Engineer: The target is the ribonuclease P protein component from Gammaproteobacteria. The site mixes loops with helical segments, and nonpolar rings with charged side chains, so a binder has to cover greasy surface without stranding polar groups away from water. Our binder is a nanobody.

The target sequence is MPVPLARFDKSRRLLKAAEFQAVFDKAHYKVGHQHFLVLATRNPLGHPRLGLVIGKKNIRRAVKRNRIKRVVRDTFRLSNPSLDSLDIIFLARKGFDTLLPSQQTTIMRDTWQRLARKVERE

The starting nanobody is QLQLVESGGGLVQAGGSLRLSCTASGSTAKMGWFRQGPGKEREFVASIGVKSGRTRYVDSVKGRFTISRDNAKNTLYLQMNSLKSEDTAVYYCAAVTFEGGPWWDHWGKGTRVTVSS

Folding the sequences together gives this model.
């Protein structure tokens, strides 16, 4: 029986508009890149939640948006298990879809590590 | 698979102290305590990173509870001081493993703490 990987069930995602708005209003941590922004704020849950904002205006083709969602979620799932109690938004900007999937993966792994280091400094 | 076994629960008067223990059967990246009071949802209490030693607490227990770990015994502790009736709950040991990502994917069966006035 294979060991199951962590899944992105409802408890691990930001789903409601109010949850997204709370992160936008109170972002404690920011990790920026030319093609995206990661915002995070603390939550009382003891574990992180991840929300994705990947709009048609920034990434026009649906196949590209879906690929980015997969890369962001997969890299986050395999990231530093010591991530704190954060509500996190990944916000795509124009151009992230122009990178190769391997480049996207490398950048996102670094991004999650940078976020974890910011949290660990407090 | 990974087993988490809690002990140390019991009945204690308000203002008293209690120490919970949890022994893990294998490697973990982070360990923590959650609790579930009567009619309530399970809530986070405290966590500790195994390598970093970094601790986190929910605001309602800061200054009263101390989480710690004995790495050699693979055992997690929760020292609970100045107990209040609202601390009455079943306390669950939980772990984050390196394979499960950043979420709590392993849970103990819980140990009951009752704080009487």
């Amino acid at each position: 029986m294979p060991v199951p990987l962590a899944r992105f069930d409802k408890s691990r995602r930001l789903l409601k508009a109010a949850e997204f708005q709370a992160v936008f209003d109170k972002a404690h941590y920011k990790v920026g890149h030319q093609h995206f922004l990661v915002l995070a704020t603390r939550n009382p849950l003891g574990h992180p939640r991840l929300g994705l904002v990947i709009g048609k205006k920034n990434i026009r083709r649906a196949v590209k948006r879906n690929r980015i969602k997969r890369v962001v979620r997969d890299t986050f799932r395999l990231s530093n298990p010591s991530l704190d109690s954060l509500d996190i938004i990944f916000l795509a900007r124009k151009g992230f879809d122009t990178l190769l999937p391997s480049q996207q993966t490398t950048i996102m792994r670094d991004t999650w590590q940078r976020l974890a280091r910011k949290v660990e400094r407090e | 698979q990974l087993q988490l076994v809690e002990s140390g629960g019991g009945l204690v008067q308000a203002g008293g102290s209690l120490r919970l223990s949890c022994t893990a059967s294998g490697s973990t990246a982070k360990m923590g305590w959650f609790r579930q009071g009567p009619g309530k949802e399970r809530e986070f209490v405290a966590s500790i990173g195994v390598k970093s030693g970094r601790t986190r607490y929910v605001d309602s227990v800061k200054g009263r509870f101390t989480i710690s770990r004995d790495n050699a015994k693979n055992t997690l502790y929760l020292q609970m001081n100045s107990l209040k009736s609202e601390d009455t709950a079943v306390y669950y040991c939980a772990a984050v493993t390196f394979e499960g990502g950043p979420w709590w994917d392993h849970w103990g069966k819980g140990t009951r703490v009752t704080v009487s006035s």

Analyst: Every structure and binding outcome here is a computed prediction, not an experimental measurement. Numbering runs sequentially along each chain rather than following an antibody scheme. Each variant is made from, and compared with, the best design so far, the incumbent.

Engineer: Does S47→R, at the base of the binder's CDR2 loop, weaken the interaction?

Analyst: Yes, it is predicted to weaken it greatly. S47 has no steady target contact, and with arginine the nanobody has no reliable placement. The larger side chain may be hard to accommodate in this particular design, but the contacts don't explain the loss. The start remains the incumbent.

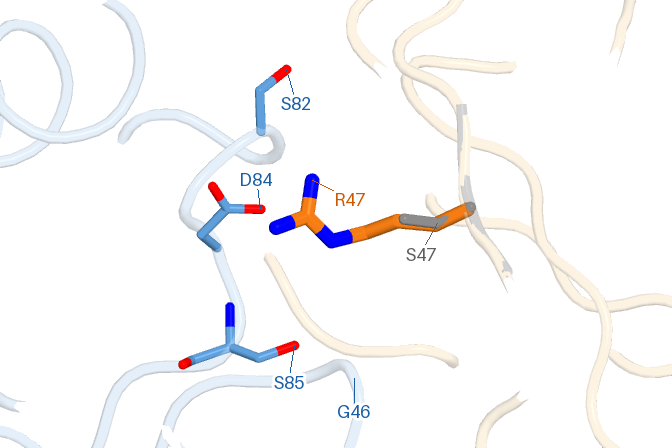
S47→R is overlaid on the earlier pose, with the old side chain gray, the new one orange and target residues G46, S82, D84 and S85 blue. Throughout, dashed lines are the polar contacts of just the one model drawn; the text counts only contacts that most of the models share.

Engineer: Is P102→I, in the binder's CDR3, a neutral change?

Analyst: No, it is predicted to be highly detrimental. P102 rests against target P48, F76 and R77, while the isoleucine variant finds no convincing binding mode. Both residues are nonpolar, so proline's compact ring and its restraint on the backbone probably matter. Proline stays.

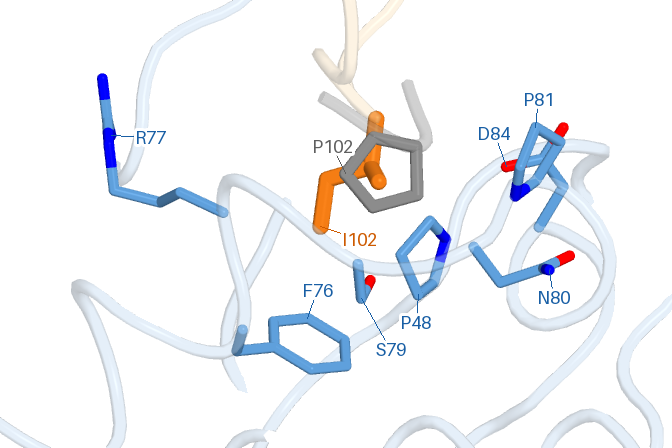
P102→I is shown with target P48, F76, R77 and P81.

Engineer: Does combining G49→L, R56→Y, T97→S and P102→E give stronger binding than the incumbent's?

Analyst: No, predicted binding weakens sharply. In the incumbent, binder G49 has no steady partner, R56 forms a salt bridge with target D84, and T97 grazes target P81. The variant cannot be placed reliably. Removing the bridge and putting a charge in P102's largely nonpolar seat could both hurt, but their effects can't be separated. None of the changes is kept.

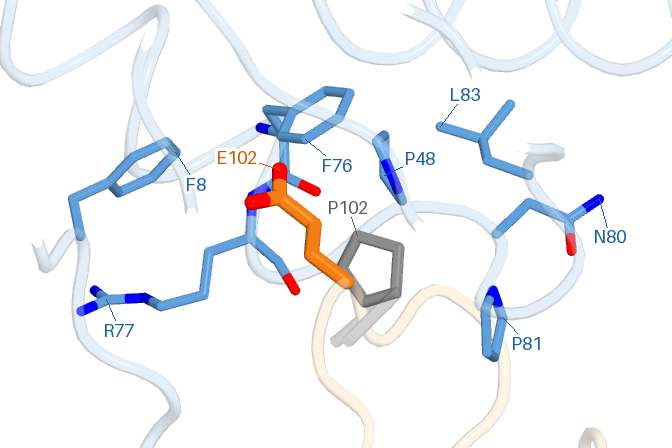
P102→E is overlaid on the earlier pose near target F8, P48, F76 and R77.

Engineer: Predict the consequence of R56→H, just past CDR2, for target engagement.

Analyst: Probably weaker engagement. Binder R56 pairs with target D84, and with histidine the modelled arrangement becomes uncertain. Histidine is shorter and mostly uncharged at neutral pH, so it is presumably a poor substitute opposite a carboxylate. R56 stays.

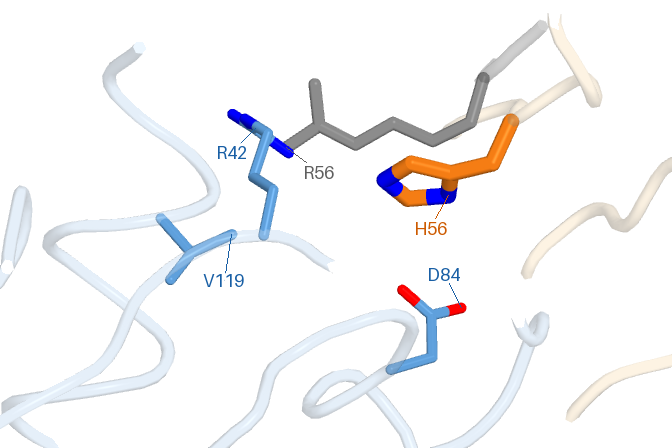
R56→H is shown with target R42, D84 and V119.

Engineer: Does G49→M, in CDR2, weaken the interaction?

Analyst: No, the predicted interaction tightens. Glycine offers no side chain and makes no lasting contact, whereas methionine lies against target S82. Its flexible, unbranched chain plausibly fills spare room beside that target loop. This variant becomes the incumbent.

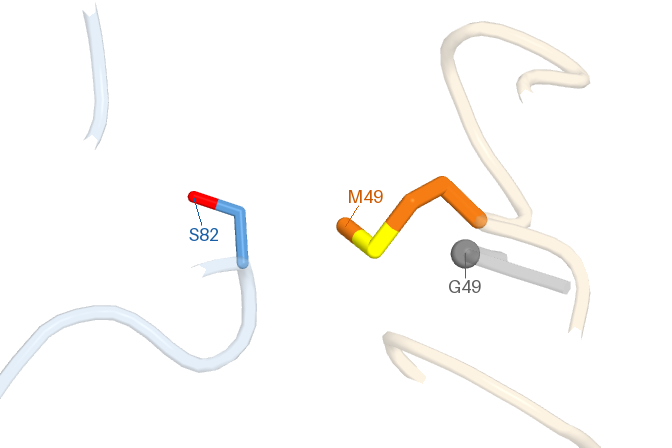
G49→M is shown beside target S82.

Engineer: Is V96→Y, near the start of CDR3, neutral as far as binding goes?

Analyst: No, it is expected to be very damaging. V96 sits against the ring of target P81, a good pairing of small nonpolar surfaces. With tyrosine, no dependable complex emerges, perhaps because a long, rigid aromatic group won't fit there. The change is dropped.

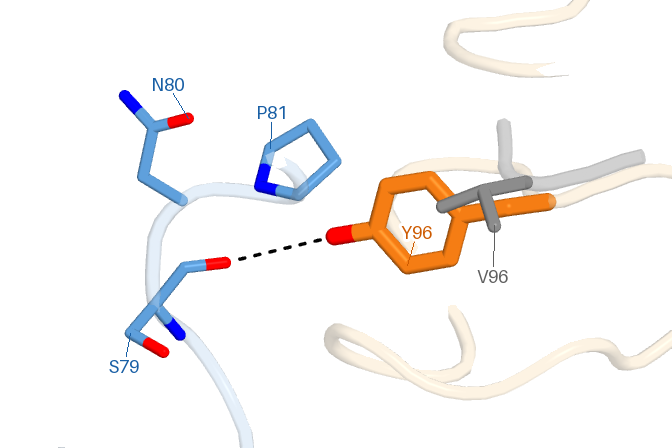
V96→Y is shown with target S79, N80 and P81.

Engineer: Does W103→Y, further along CDR3, bring about stronger binding?

Analyst: No, computed binding is far weaker. W103 nestles among target F8, R12, H47, P48, F76 and R77 and hydrogen-bonds to the P48 backbone. The tyrosine variant has no clear placement. Being aromatic seems insufficient: a phenol covers less surface than an indole and holds its hydrogen-bond donor elsewhere. Tryptophan stays.

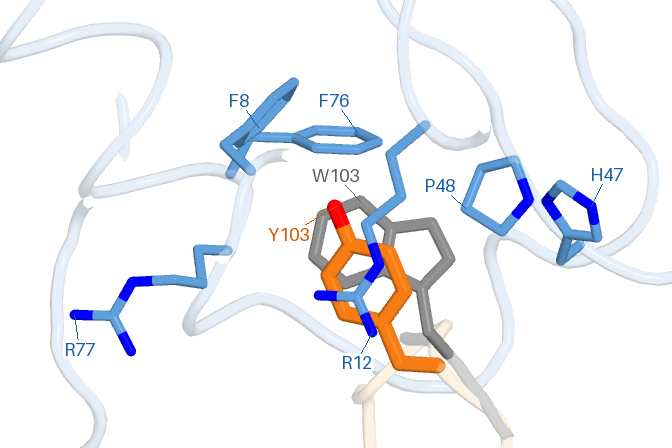
W103→Y is overlaid on the earlier pose among target F8, R12, H47, P48, F76 and R77.

Engineer: What should P102→Y do to target engagement?

Analyst: Probably much weaker engagement. Proline's fit against target P48, F76 and R77 gives way to an unresolved binding mode. As with isoleucine, added bulk or a looser backbone could be responsible, possibly by disturbing the binder's neighboring W103. The incumbent stands.

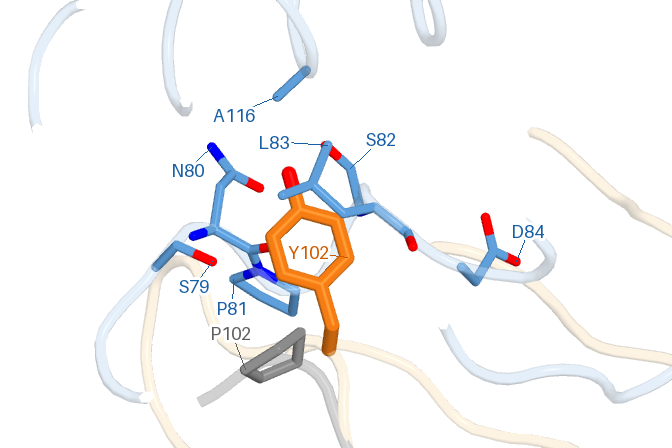
P102→Y is overlaid on the earlier pose near target N80, P81, L83 and D84.

Engineer: Does G101→R, next door in CDR3, weaken the interaction?

Analyst: Yes, the prediction is a severe weakening. G101 only brushes target R77, S79 and P81, yet the arginine variant can't be docked with any certainty. The loop may need glycine's backbone freedom or small size, and a positive charge near target R77 could add repulsion. Glycine is retained.

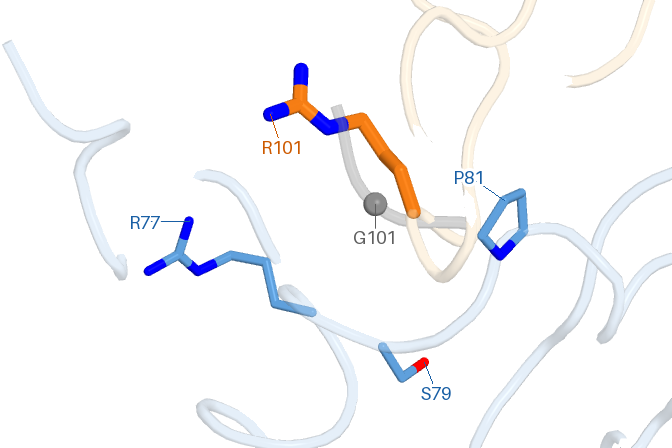
G101→R is overlaid on the earlier pose beside target R77, S79 and P81.

Engineer: Is the combination of S47→R, V96→I, F98→L and W104→Y neutral?

Analyst: No, it is predicted to be beneficial, and it becomes the incumbent. Binder S47 only skims target D84, whereas R47 forms a salt bridge with it, although binder R56 loses its own bridge to D84. In CDR3, I96 keeps valine's packing against target P81, and neither F98 nor L98 has a steady contact. Y104 gives up tryptophan's hydrogen bond to the target G46 backbone and just grazes target R12 and G46.

No single change can take the credit. S47→R alone is strongly disfavored in the starting design, so its effect seems to depend on its surroundings, which now include M49 and the accompanying changes.

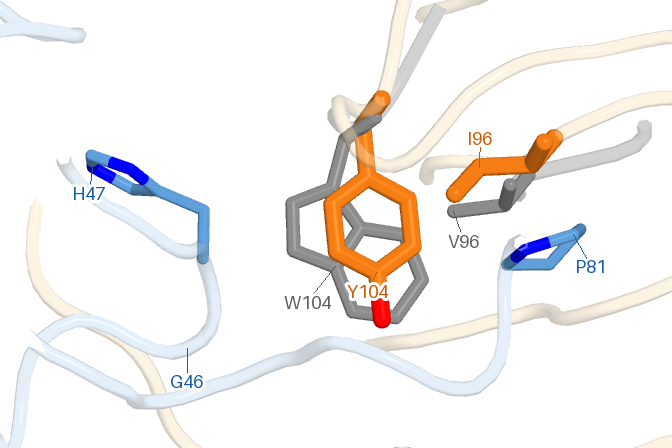
W104→Y and V96→I are shown with target G46, H47 and P81.

Engineer: Does the reversal Y104→W give stronger binding than the incumbent's?

Analyst: Yes, stronger binding is predicted. Tryptophan restores the hydrogen bond to the target G46 backbone, presumably because its ring NH is better placed than tyrosine's hydroxyl. Elsewhere, binder R56 regains its bridge to target D84 and binder P102 adds contact with target L83, while binder A29 no longer rests on target P81. This suggests the previous combination gains despite its tyrosine. The new incumbent carries W104 along with R47, M49, I96 and L98.

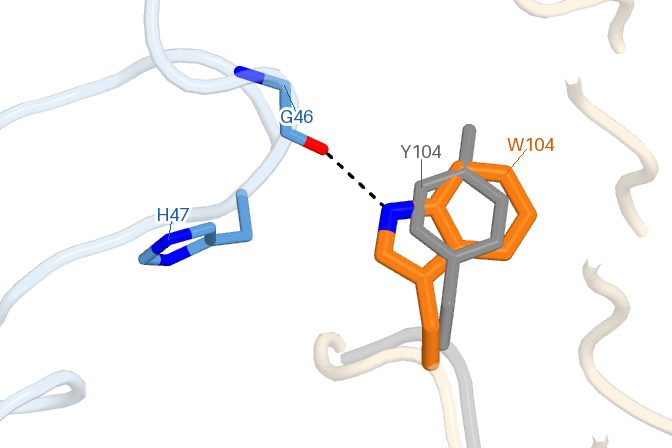
Y104→W is shown with target G46 and H47.

Engineer: Predict the consequence of making R56→Y, I96→Y, L98→Y and P102→Y together.

Analyst: Probably far weaker engagement. Binder L98 has no steady contact to lose, but R56 bridges to target D84, I96 leans on target P81, and P102 fits against target P48, F76, R77 and L83. No credible arrangement replaces these contacts. Tyrosine alone at 96 or 102 is already disfavored in an earlier incumbent, making both suspects, though the blame can't be divided. The set is discarded.

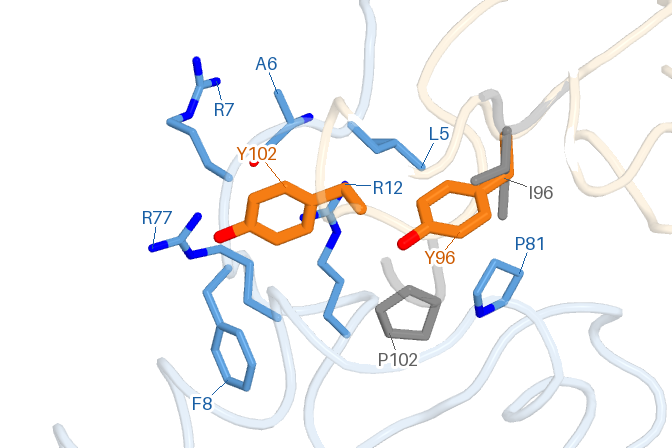
P102→Y and I96→Y are overlaid on the earlier pose near target F8, R12, R77 and P81.

Engineer: Does G101→W weaken the interaction?

Analyst: Yes, the modelled interaction is much weaker. Glycine lightly touches target R77, N80 and P81, and with tryptophan the nanobody's position is uncertain. A charged side chain and an uncharged one both fare badly here, which points toward limited room or backbone geometry rather than charge alone. G101 stays.

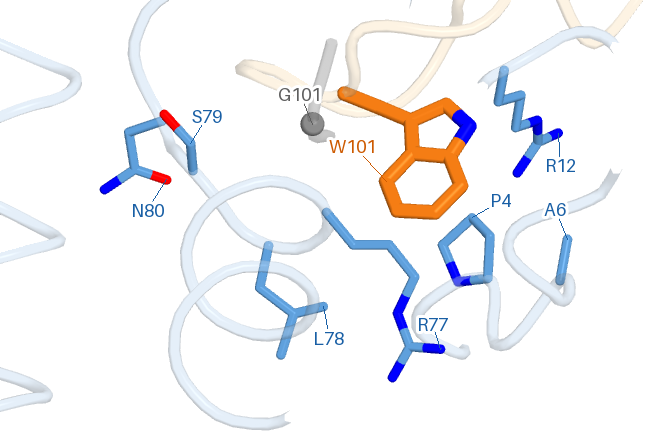
G101→W is shown with target R12, R77, S79 and N80.

Engineer: Is R54→K, in CDR2, a neutral change?

Analyst: Yes, it is predicted to be about neutral. Arginine hydrogen-bonds to the backbone of target E120 and E122, at the chain's C-terminal end, and lysine keeps the bond to E120. Either long, positive donor seems adequate, and the E122 bond may add little. With no clear gain, the incumbent keeps R54.

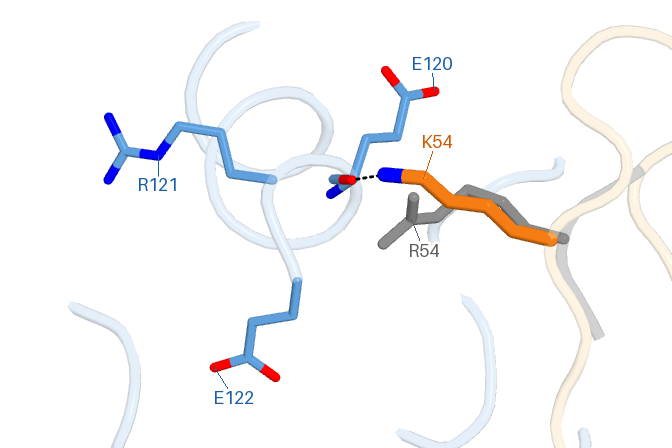
R54→K is shown with target E120, R121 and E122.

Engineer: Does M49→I bring about stronger binding?

Analyst: No, predicted binding weakens. Methionine now lies across target P81 and S82, whereas isoleucine scarcely reaches S82. The two are similarly greasy, but isoleucine is shorter and branches close to the backbone, so reach and flexibility are the likely difference. M49 is kept.

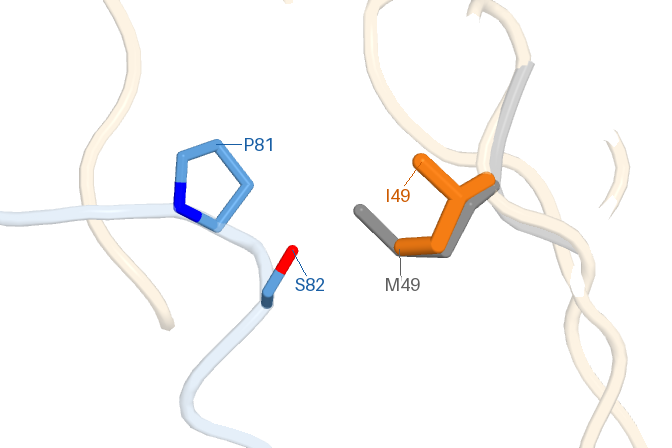
M49→I is shown with target P81 and S82.

Engineer: What do you predict for K30→S in CDR1, together with R47→K, P102→L and W103→A?

Analyst: Probably much weaker engagement. Binder K30 rests on target P81, hydrogen-bonds to its backbone and, like binder R47, forms a salt bridge with target D84. P102 and W103 cover the patch around target P48, F76 and R77. The variant has no trustworthy placement. Serine lacks lysine's charge and reach, K47 keeps the charge in a different shape, leucine frees the backbone, and alanine removes the indole. Any of these could contribute, and none is carried forward.

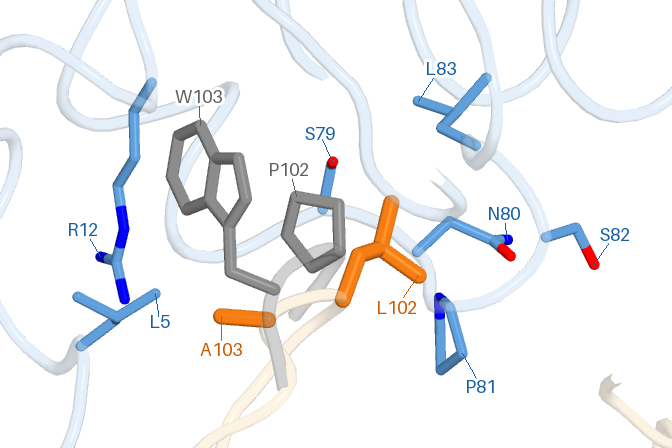
P102→L and W103→A are overlaid on the earlier pose near target L5, R12, P81 and L83.

Engineer: Which design ranks best overall?

Analyst: The incumbent that follows Y104→W. It differs from the start by S47→R, G49→M, V96→I and F98→L, ranks far above it in predicted binding, and has a confidently modelled interface.

Its sequence is QLQLVESGGGLVQAGGSLRLSCTASGSTAKMGWFRQGPGKEREFVARIMVKSGRTRYVDSVKGRFTISRDNAKNTLYLQMNSLKSEDTAVYYCAAITLEGGPWWDHWGKGTRVTVSS

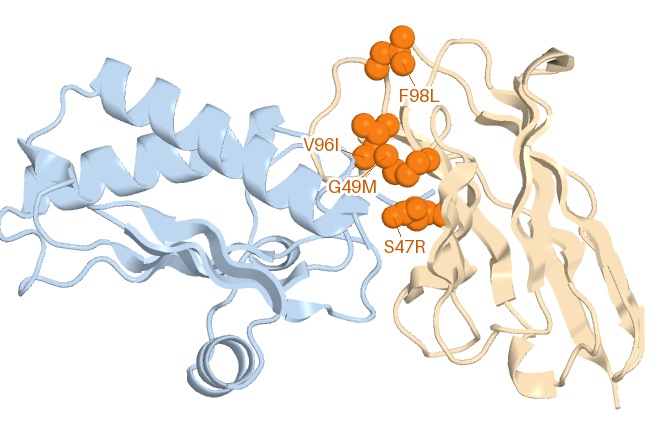
The final complex has the target in pale blue and the binder in pale orange, with side chains that differ from the start as orange spheres.

Engineer: What does this target want from a binder?

Analyst: The predictions favor a CDR3 with glycine at 101, proline at 102 and tryptophan at 103 and 104. P102 and W103 cover the patch around target P48, F76 and R77, and the tryptophans hydrogen-bond to the target backbone at P48 and G46. The target's P81 and S82 suit aliphatic partners: valine or isoleucine at binder 96 against P81, and a long, flexible methionine at 49 across both. Binder F44 also rests on target L45 and G46, though no variant tests it.

Around target D84, the favored design places the positive charges of K30, R47 and R56. R56 is preferred to histidine in the starting design and remains in the final one despite lying near target R42, while R47 appears to depend on context. Binder 54 accepts arginine or lysine as a donor to the target's C-terminal backbone.

The predictions argue against bulky residues at binder 101, replacing the proline at 102, tyrosine at 96, 103 or 104, and shorter, branched isoleucine at 49. Here they favor a side chain with the appropriate shape and reach over one that is simply bigger.